Student: The target is an acylphosphatase from a jawed vertebrate: MKAKTALFQTLFLYLLLLKATTMSEELLSVDYEVYGKVQGVFFRKYTQSEGKKLGLVGWVQNTPAGTVQGQLQGPASKVKQMQEWLRTTGSPQSRIIKAEFNNEKTIENLDFKDFKVAR

The starting nanobody, numbered sequentially along its chain, is: QVQLQESGGGLVQAGGSLRLSCAASGQTSSIYDMGWFRQAPGKEREFVALIVLRDGSTYYADSVQGRFTISRDNAETTVYLQMNSLKPEDTAVYYCAASKQPSDGDPDDYDYWGQGTQVTVSS

Here is the predicted structure of the unmutated complex.
């Protein structure tokens, strides 16, 4: 009887620690700009879709210079996955020359509620 | 500023073909891309195809890839949608649209719209 109670207590504490550890993953904010054939190739739409799929928030926008820029916020592991996607993948008909990232920092709270195409 | 006029809609049997045309008039030098959308009753307007006028690049919705072809007249601001192997689910009002900036197939990016032409595919 006492041994089964201790096992359940240990399991519940372990599950609470797993949940707390997952919730304690640091949040990152990063600005980005992507260069190449990235306008008129559905890049903004695919960026929004990938960001939402990864649970990220932020925004994406075409620039007058012909690049795509924006901001990503969320769990550090997901931000890093999104950064790799922006470097190497993008939309199917895009051709990425480079992706630049700036102002990478730890944040305590997300600044956005969704991932929007900005105009 | 820009007016769009669709033509070519009608009734066709499944497996058949239709060709839609969209003639643009007015300040057509300002147009970046032109495209086709469709709306079936009770459904949201969906992207079908677009063509970038400067370089001729084309993009298609997955549901029409390989069956539909968007093209343009080299001398005119007229785009065409050749629709082959038509299915009853292609039945909709087809709208021509034009955007002054890269649209990425998002209807909210389009500045000008035609009045629509009905396409009906019978089984």
């Amino acid at each position: 009887m006492k041994a089964k109670t201790a096992l359940f207590q240990t399991l519940f504490l372990y599950l609470l620690l797993l949940k707390a550890t997952t919730m304690s993953e640091e949040l990152l904010s990063v600005d980005y700009e992507v260069y190449g054939k990235v306008q008129g190739v559905f890049f903004r739409k695919y960026t929004q879709s990938e960001g939402k799929k990864l649970g990220l928030v932020g925004w994406v926008q075409n620039t007058p210079a012909g690049t795509v820029q924006g901001q990503l916020q969320g769990p550090a592991s997901k931000v890093k996955q999104m950064q790799e996607w922006l470097r190497t993948t993008g939309s199917p008909q895009s051709r990425i020359i480079k992706a630049e990232f700036n102002n990478e920092k730890t944040i305590e709270n997300l600044d956005f509620k969704d991932f929007k195409v900005a105009r | 500023q820009v007016q769009l006029q669709e033509s070519g809609g009608g009734l066709v049997q499944a497996g058949g073909s239709l060709r839609l045309s969209c003639a643009a008039s007015g300040q057509t030098s300002s147009i970046y891309d032109m495209g086709w959308f469709r709306q079936a009753p009770g459904k949201e307007r969906e992207f079908v195809a677009l063509i970038v006028l400067r370089d001729g690049s084309t993009y298609y919705a997955d549901s029409v890839q390989g069956r539909f072809t968007i093209s343009r007249d080299n001398a005119e601001t007229t785009v065409y949608l050749q629709m082959n192997s038509l299915k009853p689910e292609d039945t909709a009002v087809y709208y021509c649209a034009a955007s002054k900036q890269p649209s990425d197939g998002d209807p909210d990016d389009y500045d000008y719209w035609g009045q629509g032409t009905q396409v009906t595919v019978s089984s």

How does it sit?

Tutor: The binder's framework Phe47 and CDR2 residues Leu50 and Tyr59 gather around target Phe42. In CDR3, Pro102 and Asp104 meet target Arg44, Asp106 pairs with target Arg119, and Asp109 bridges both arginines. All structures and binding outcomes here are computer predictions, not measurements.

Student: The first mutant combines p.Tyr32Arg and p.Asp106Glu. Tyr32, in CDR1, grazes target Gln39, and Asp106 has that salt bridge. Is the pair neutral for binding?

Tutor: Yes, it is predicted to be neutral, so the starting design stays. Arg32 finds no steady partner, Glu106 trades the salt bridge for packing against target Val117, and binder Pro102 loses its backbone hydrogen bond to target Arg44.

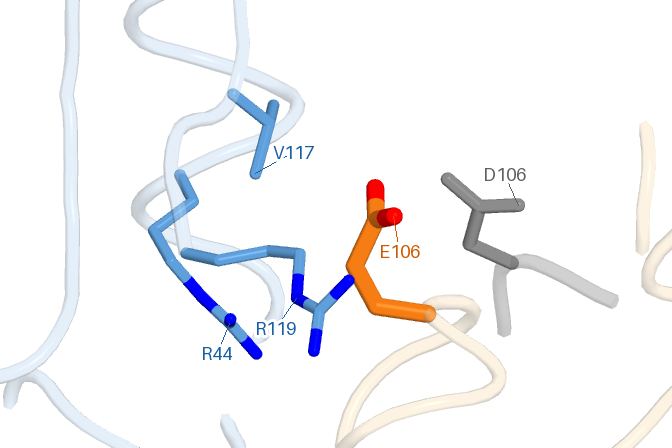
Mutation p.Asp106Glu is shown with the old side chain gray, the new one orange, and target Arg44, Val117 and Arg119 blue. Dashes in these pictures mark polar contacts in a single prediction; a bond that most other predictions lack is treated as absent in the text.

Student: Should p.Tyr32Phe with p.Asp109Phe be avoided? Tyr32 brushes target Gln39, while Asp109 forms salt bridges with both target arginines.

Tutor: No, predicted binding improves, and both mutations are kept. Phe109 lies against target Arg44, Val117 and Arg119, while Phe32 skims target Gly40. Binder Tyr59 gains a hydrogen bond to target Gln93, and target Arg119 exchanges its salt bridge with binder Asp106 for a hydrogen bond to the binder's backbone at Asp108. A ring may suit the arginines' flat faces, though this pair cannot assign credit.

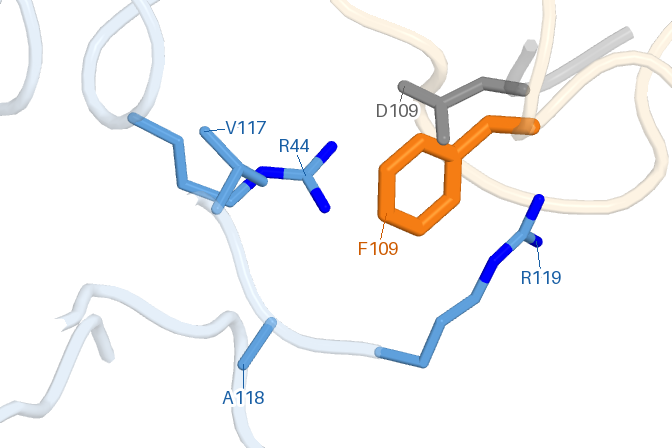
Mutation p.Asp109Phe appears with target Arg44, Val117, Ala118 and Arg119.

Student: With Asp108 holding target Arg119 through its backbone, does p.Asp108Ser come out stronger or weaker than the best design so far?

Tutor: Neither; its computed binding is about on par, and Asp108 stays. Serine makes the same backbone bond, which probably needs no particular side chain.

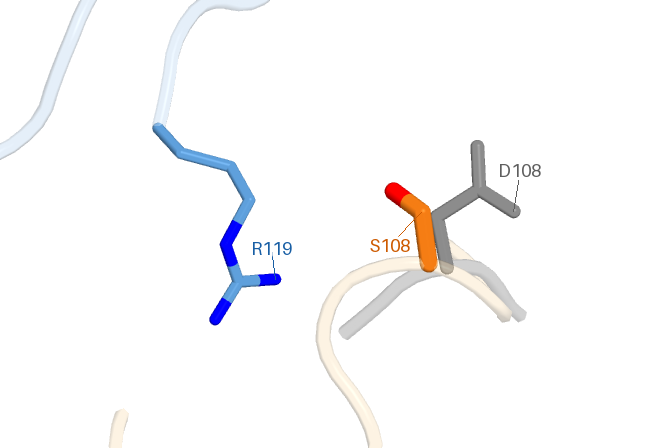
Mutation p.Asp108Ser is shown beside target Arg119.

Student: Is p.Asp108Tyr, at that same backbone contact, a neutral change?

Tutor: No, it is predicted to be beneficial and is carried forward. Tyr108 rests against target Arg119, and binder Asp106 regains its salt bridge there. The ring likely offers a surface that aspartate and serine lack.

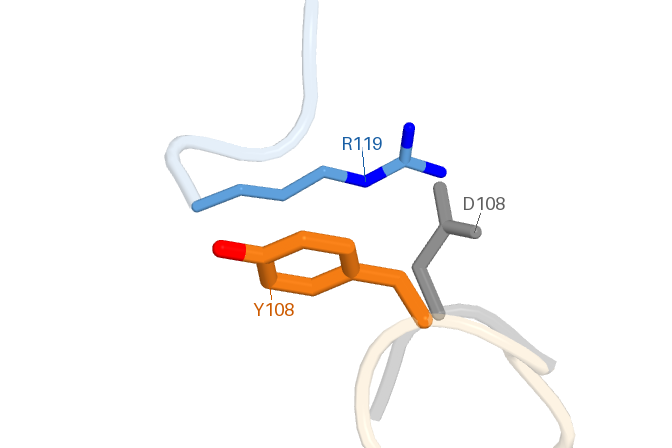
Mutation p.Asp108Tyr is shown beside target Arg119.

Student: Tyr108 now covers target Arg119, and Phe109 covers target Arg44 and Val117. Should p.Tyr108Leu with p.Phe109Gly be avoided?

Tutor: Yes, modelled binding drops sharply. Leu108 hardly reaches target Arg119, and Gly109 has no lasting contact. Removing both rings presumably leaves this patch uncovered.

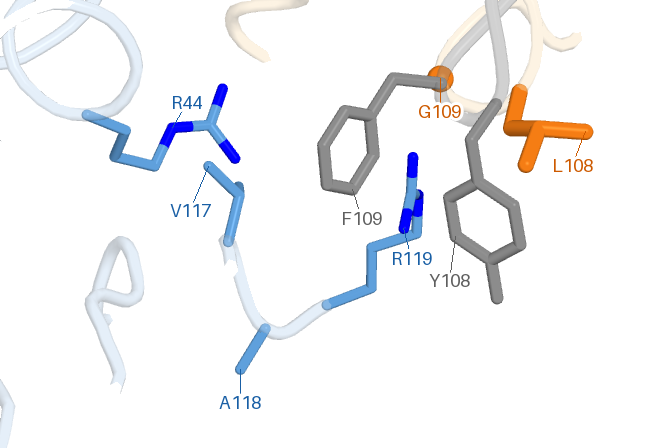
Mutations p.Tyr108Leu and p.Phe109Gly appear with target Arg44, Val117 and Arg119.

Student: Binder Phe32 skims target Gly40. Binder Asp104 packs against target Phe42, hydrogen-bonds to its backbone and pairs with target Arg44. Is p.Phe32Tyr with p.Asp104Glu stronger or weaker?

Tutor: Much weaker, by prediction. Glu104 keeps those contacts and adds hydrogen bonds to the target backbone at Gly40 and Val41. However, Tyr32 has no steady contact, binder Leu50 leaves target Phe42, and binder Tyr59 stops packing against target Gln93. The longer acid may displace its neighbours, but neither mutation is isolated.

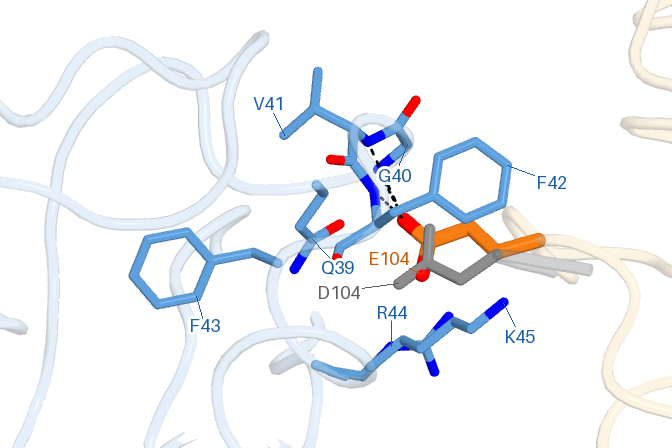
Mutation p.Asp104Glu appears with target Gly40, Val41, Phe42 and Arg44.

Student: Binder Pro102 sits against target Gly40, with its backbone hydrogen-bonded to target Arg44. Is p.Pro102Asn neutral?

Tutor: No, it is predicted to be highly detrimental. No reliable binding arrangement emerges, so contacts cannot explain it. Proline's rigidity may hold CDR3 in shape.

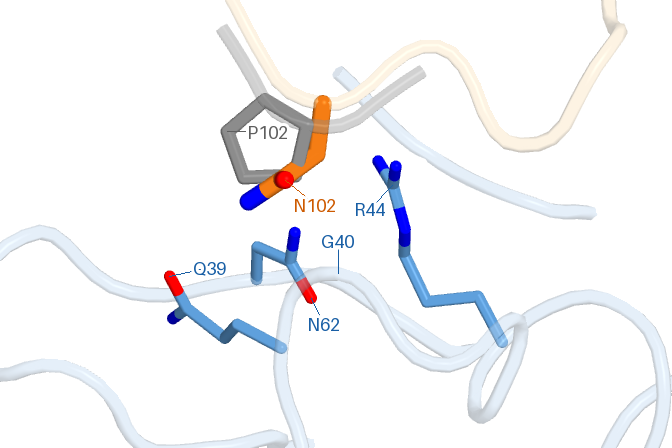
Mutation p.Pro102Asn appears with target Gln39, Gly40, Arg44 and Asn62.

Student: Binder Gly105 only brushes target Phe42. Should p.Gly105Glu be avoided?

Tutor: Yes, expected binding falls steeply, and the binder cannot be placed with confidence. Perhaps the loop needs glycine's small size or unusual backbone angles.

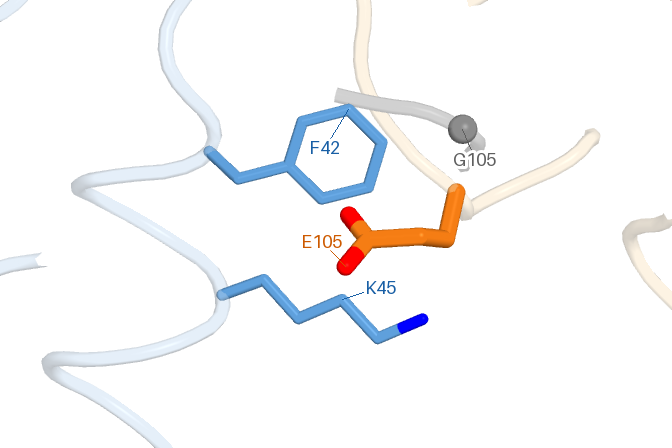
Mutation p.Gly105Glu is overlaid on the earlier pose, near target Phe42 and Lys45.

Student: Binder Leu50 leans on target Phe42. Is the p.Leu50Tyr mutant stronger or weaker?

Tutor: Far weaker in the prediction, with no dependable placement. Tyrosine may be too bulky for the space beside that ring.

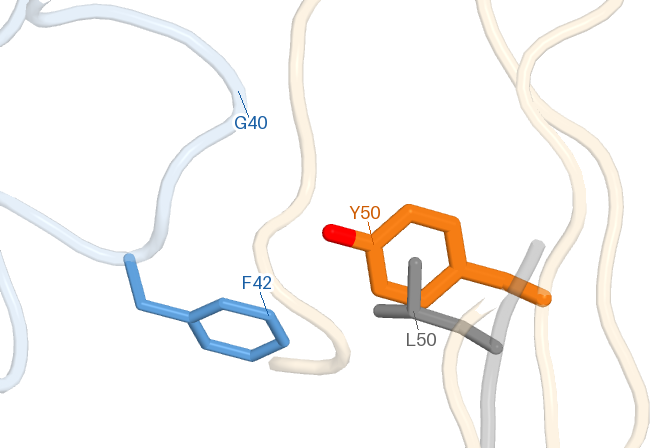
Mutation p.Leu50Tyr appears with target Gly40 and Phe42.

Student: Is p.Asp104Tyr with p.Tyr108Ser neutral? Asp104 holds target Phe42 and Arg44, and Tyr108 rests on target Arg119.

Tutor: No, computed binding suffers greatly, and the arrangement is uncertain. Losing the acid, the ring at 108, or both could be responsible.

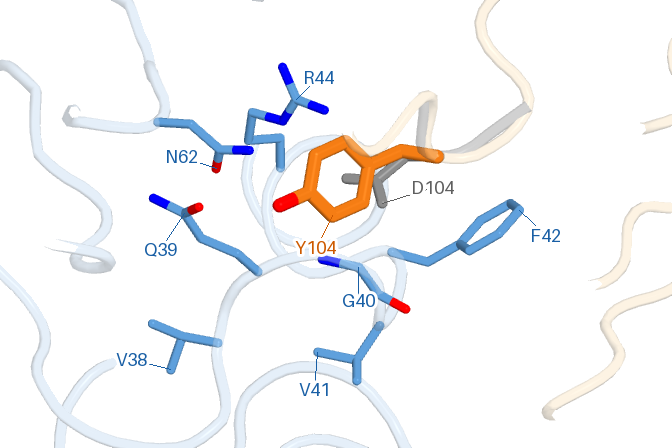
Mutation p.Asp104Tyr is overlaid on the earlier pose, near target Gly40, Phe42 and Arg44.

Student: Should p.Pro102Asn with p.Ser103Met be avoided? Pro102 meets target Gly40 and Arg44, and Ser103 just grazes that arginine.

Tutor: Yes, predicted binding drops heavily, without a trustworthy complex. Since p.Pro102Asn does that alone, this says little about methionine.

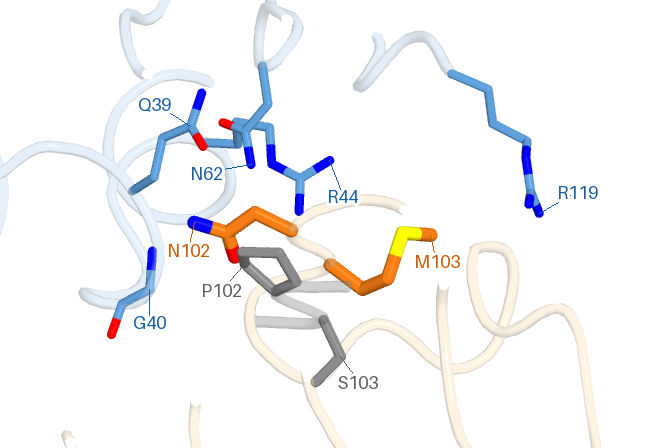
Mutations p.Pro102Asn and p.Ser103Met appear with target Gly40, Arg44 and Arg119.

Student: Binder Phe109 presses against target Arg44 and Val117. Is p.Phe109Leu stronger or weaker than the best design so far?

Tutor: Much weaker, as modelled. Leu109 makes only glancing contact with target Arg44 and Arg119. Being hydrophobic seems insufficient here; the ring's breadth probably matters.

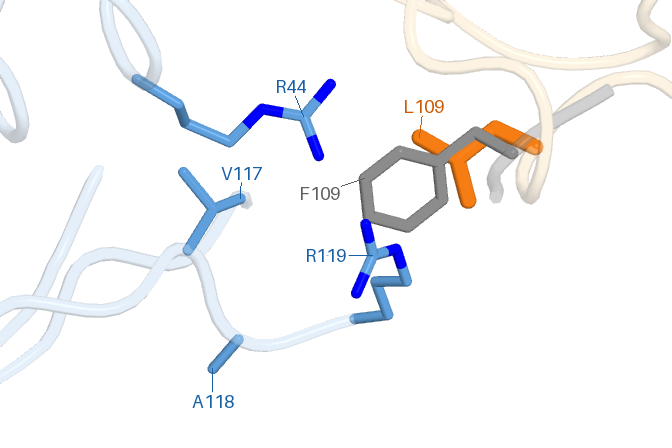
Mutation p.Phe109Leu appears with target Arg44, Val117 and Arg119.

Student: Is p.Leu50Val with p.Ser103Gly neutral? Leu50 contacts target Phe42, and Ser103 lightly touches target Arg44.

Tutor: No, it benefits predicted binding, and this becomes the best design so far. Val50 and Gly103 keep much the same contacts. Elsewhere, binder Phe47 gains packing against target Lys45 and binder Ser57 hydrogen-bonds to target Gln93, while binder Tyr59 loses its bond to the backbone of target Gly40. Smaller residues may let the binder settle differently, though their separate contributions are unknown.

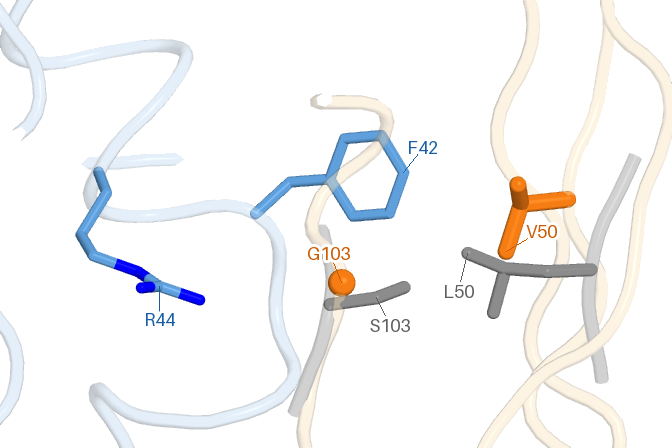
Mutations p.Leu50Val and p.Ser103Gly appear with target Phe42 and Arg44.

Student: With Val50 now against target Phe42, should p.Val50Ser be avoided?

Tutor: Not necessarily; it is predicted to be neutral, though valine stays. Ser50 scarcely reaches the ring. The new contacts of binder Phe47 and Ser57 disappear, while binder Tyr59 recovers its bond to target Gly40, possibly compensating.

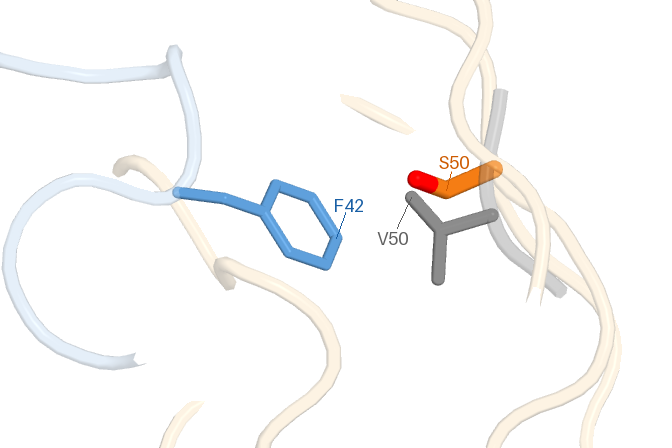
Mutation p.Val50Ser is shown beside target Phe42.

Student: Is p.Asp104Phe with p.Tyr108Gln stronger or weaker? Asp104 still engages target Phe42 and Arg44, and Tyr108 covers target Arg119.

Tutor: Far weaker by computation, with no convincing placement. Phenylalanine cannot supply aspartate's polar bonds, but losing the ring at 108 may also contribute.

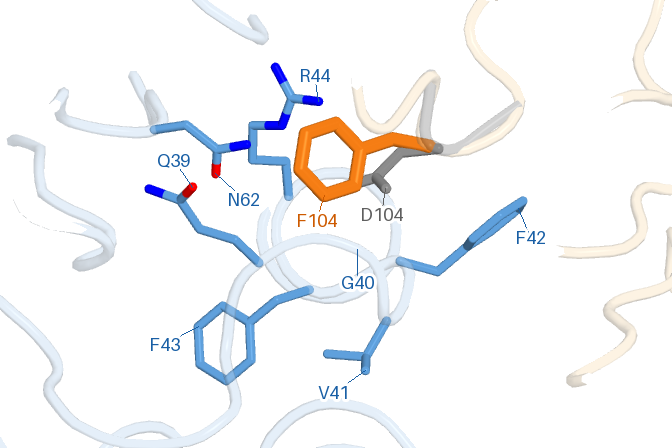
Mutation p.Asp104Phe is overlaid on the earlier pose, near target Gly40, Phe42 and Arg44.

Student: Is p.Tyr108Trp neutral, given that tyrosine lies against target Arg119?

Tutor: Yes, expected binding is about the same, and tyrosine is retained. Trp108 covers the same arginine, suggesting that either aromatic face serves.

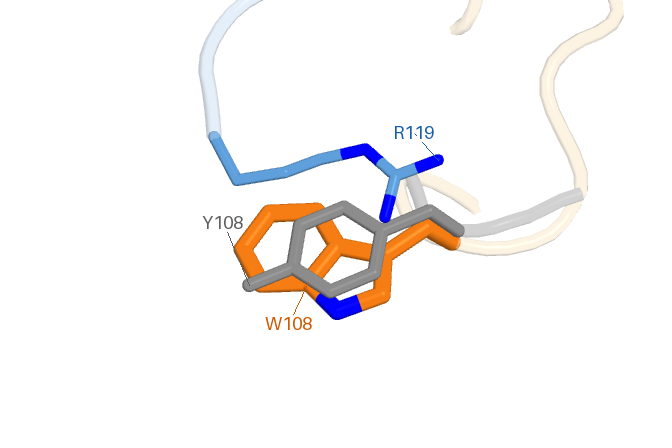
Mutation p.Tyr108Trp is shown beside target Arg119.

Student: Binder Phe109 currently spans target Arg44, Val117 and Arg119. Should the reversion p.Phe109Asp be avoided?

Tutor: Yes, predicted binding drops, although Asp109 restores salt bridges to both arginines. This isolates a benefit of phenylalanine, apparently from broad packing. Those bridges may explain why aspartate costs less than leucine, though the two mutants have different backgrounds.

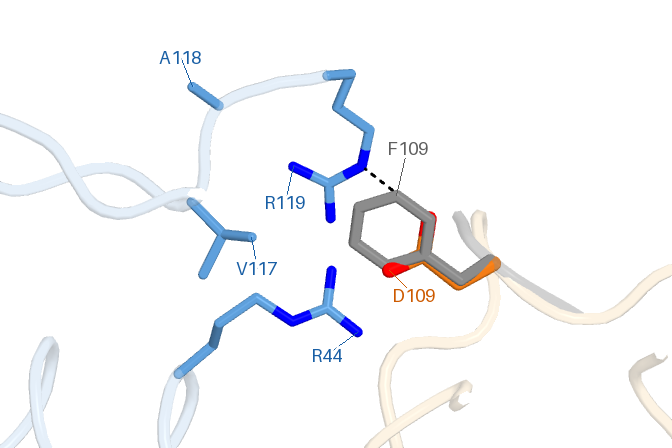
Mutation p.Phe109Asp appears with target Arg44, Val117 and Arg119.

Student: Which design is best overall?

Tutor: The one carrying p.Tyr32Phe, p.Leu50Val, p.Ser103Gly, p.Asp108Tyr and p.Asp109Phe. It is predicted to bind far better than the start, with a confidently modelled interface: QVQLQESGGGLVQAGGSLRLSCAASGQTSSIFDMGWFRQAPGKEREFVAVIVLRDGSTYYADSVQGRFTISRDNAETTVYLQMNSLKPEDTAVYYCAASKQPGDGDPYFYDYWGQGTQVTVSS

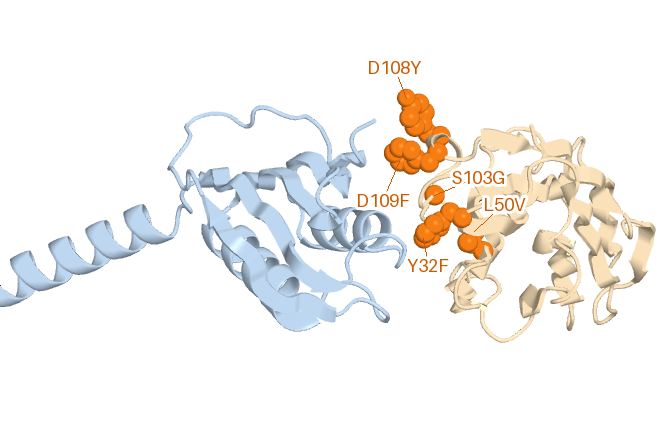
The whole complex shows the target pale blue, the binder pale orange, and side chains that differ from the start as orange spheres.

Student: What does this target want from a binder?

Tutor: The predictions favor aromatic faces over the target's Arg44, Val117 and Arg119 patch: phenylalanine at binder position 109, and tyrosine or tryptophan at 108. They also favor keeping binder Asp104, a short acid linking target Arg44 and the backbone of target Phe42, although its replacements all come with a second mutation. Binder Pro102 and Gly105 seem to support that loop, and binder Asp106 adds a salt bridge to target Arg119.

Around target Phe42, the favored design has binder Phe47, Tyr59 and a modest side chain at 50, while binder Ser57, Thr58 and Tyr59 hydrogen-bond to target Gln93. Binder Phe32 and Gly103 come along without separate evidence of benefit. The predictions argue against tyrosine at 50, asparagine at 102, larger residues at 104 or 105, and giving up the rings at 108 and 109.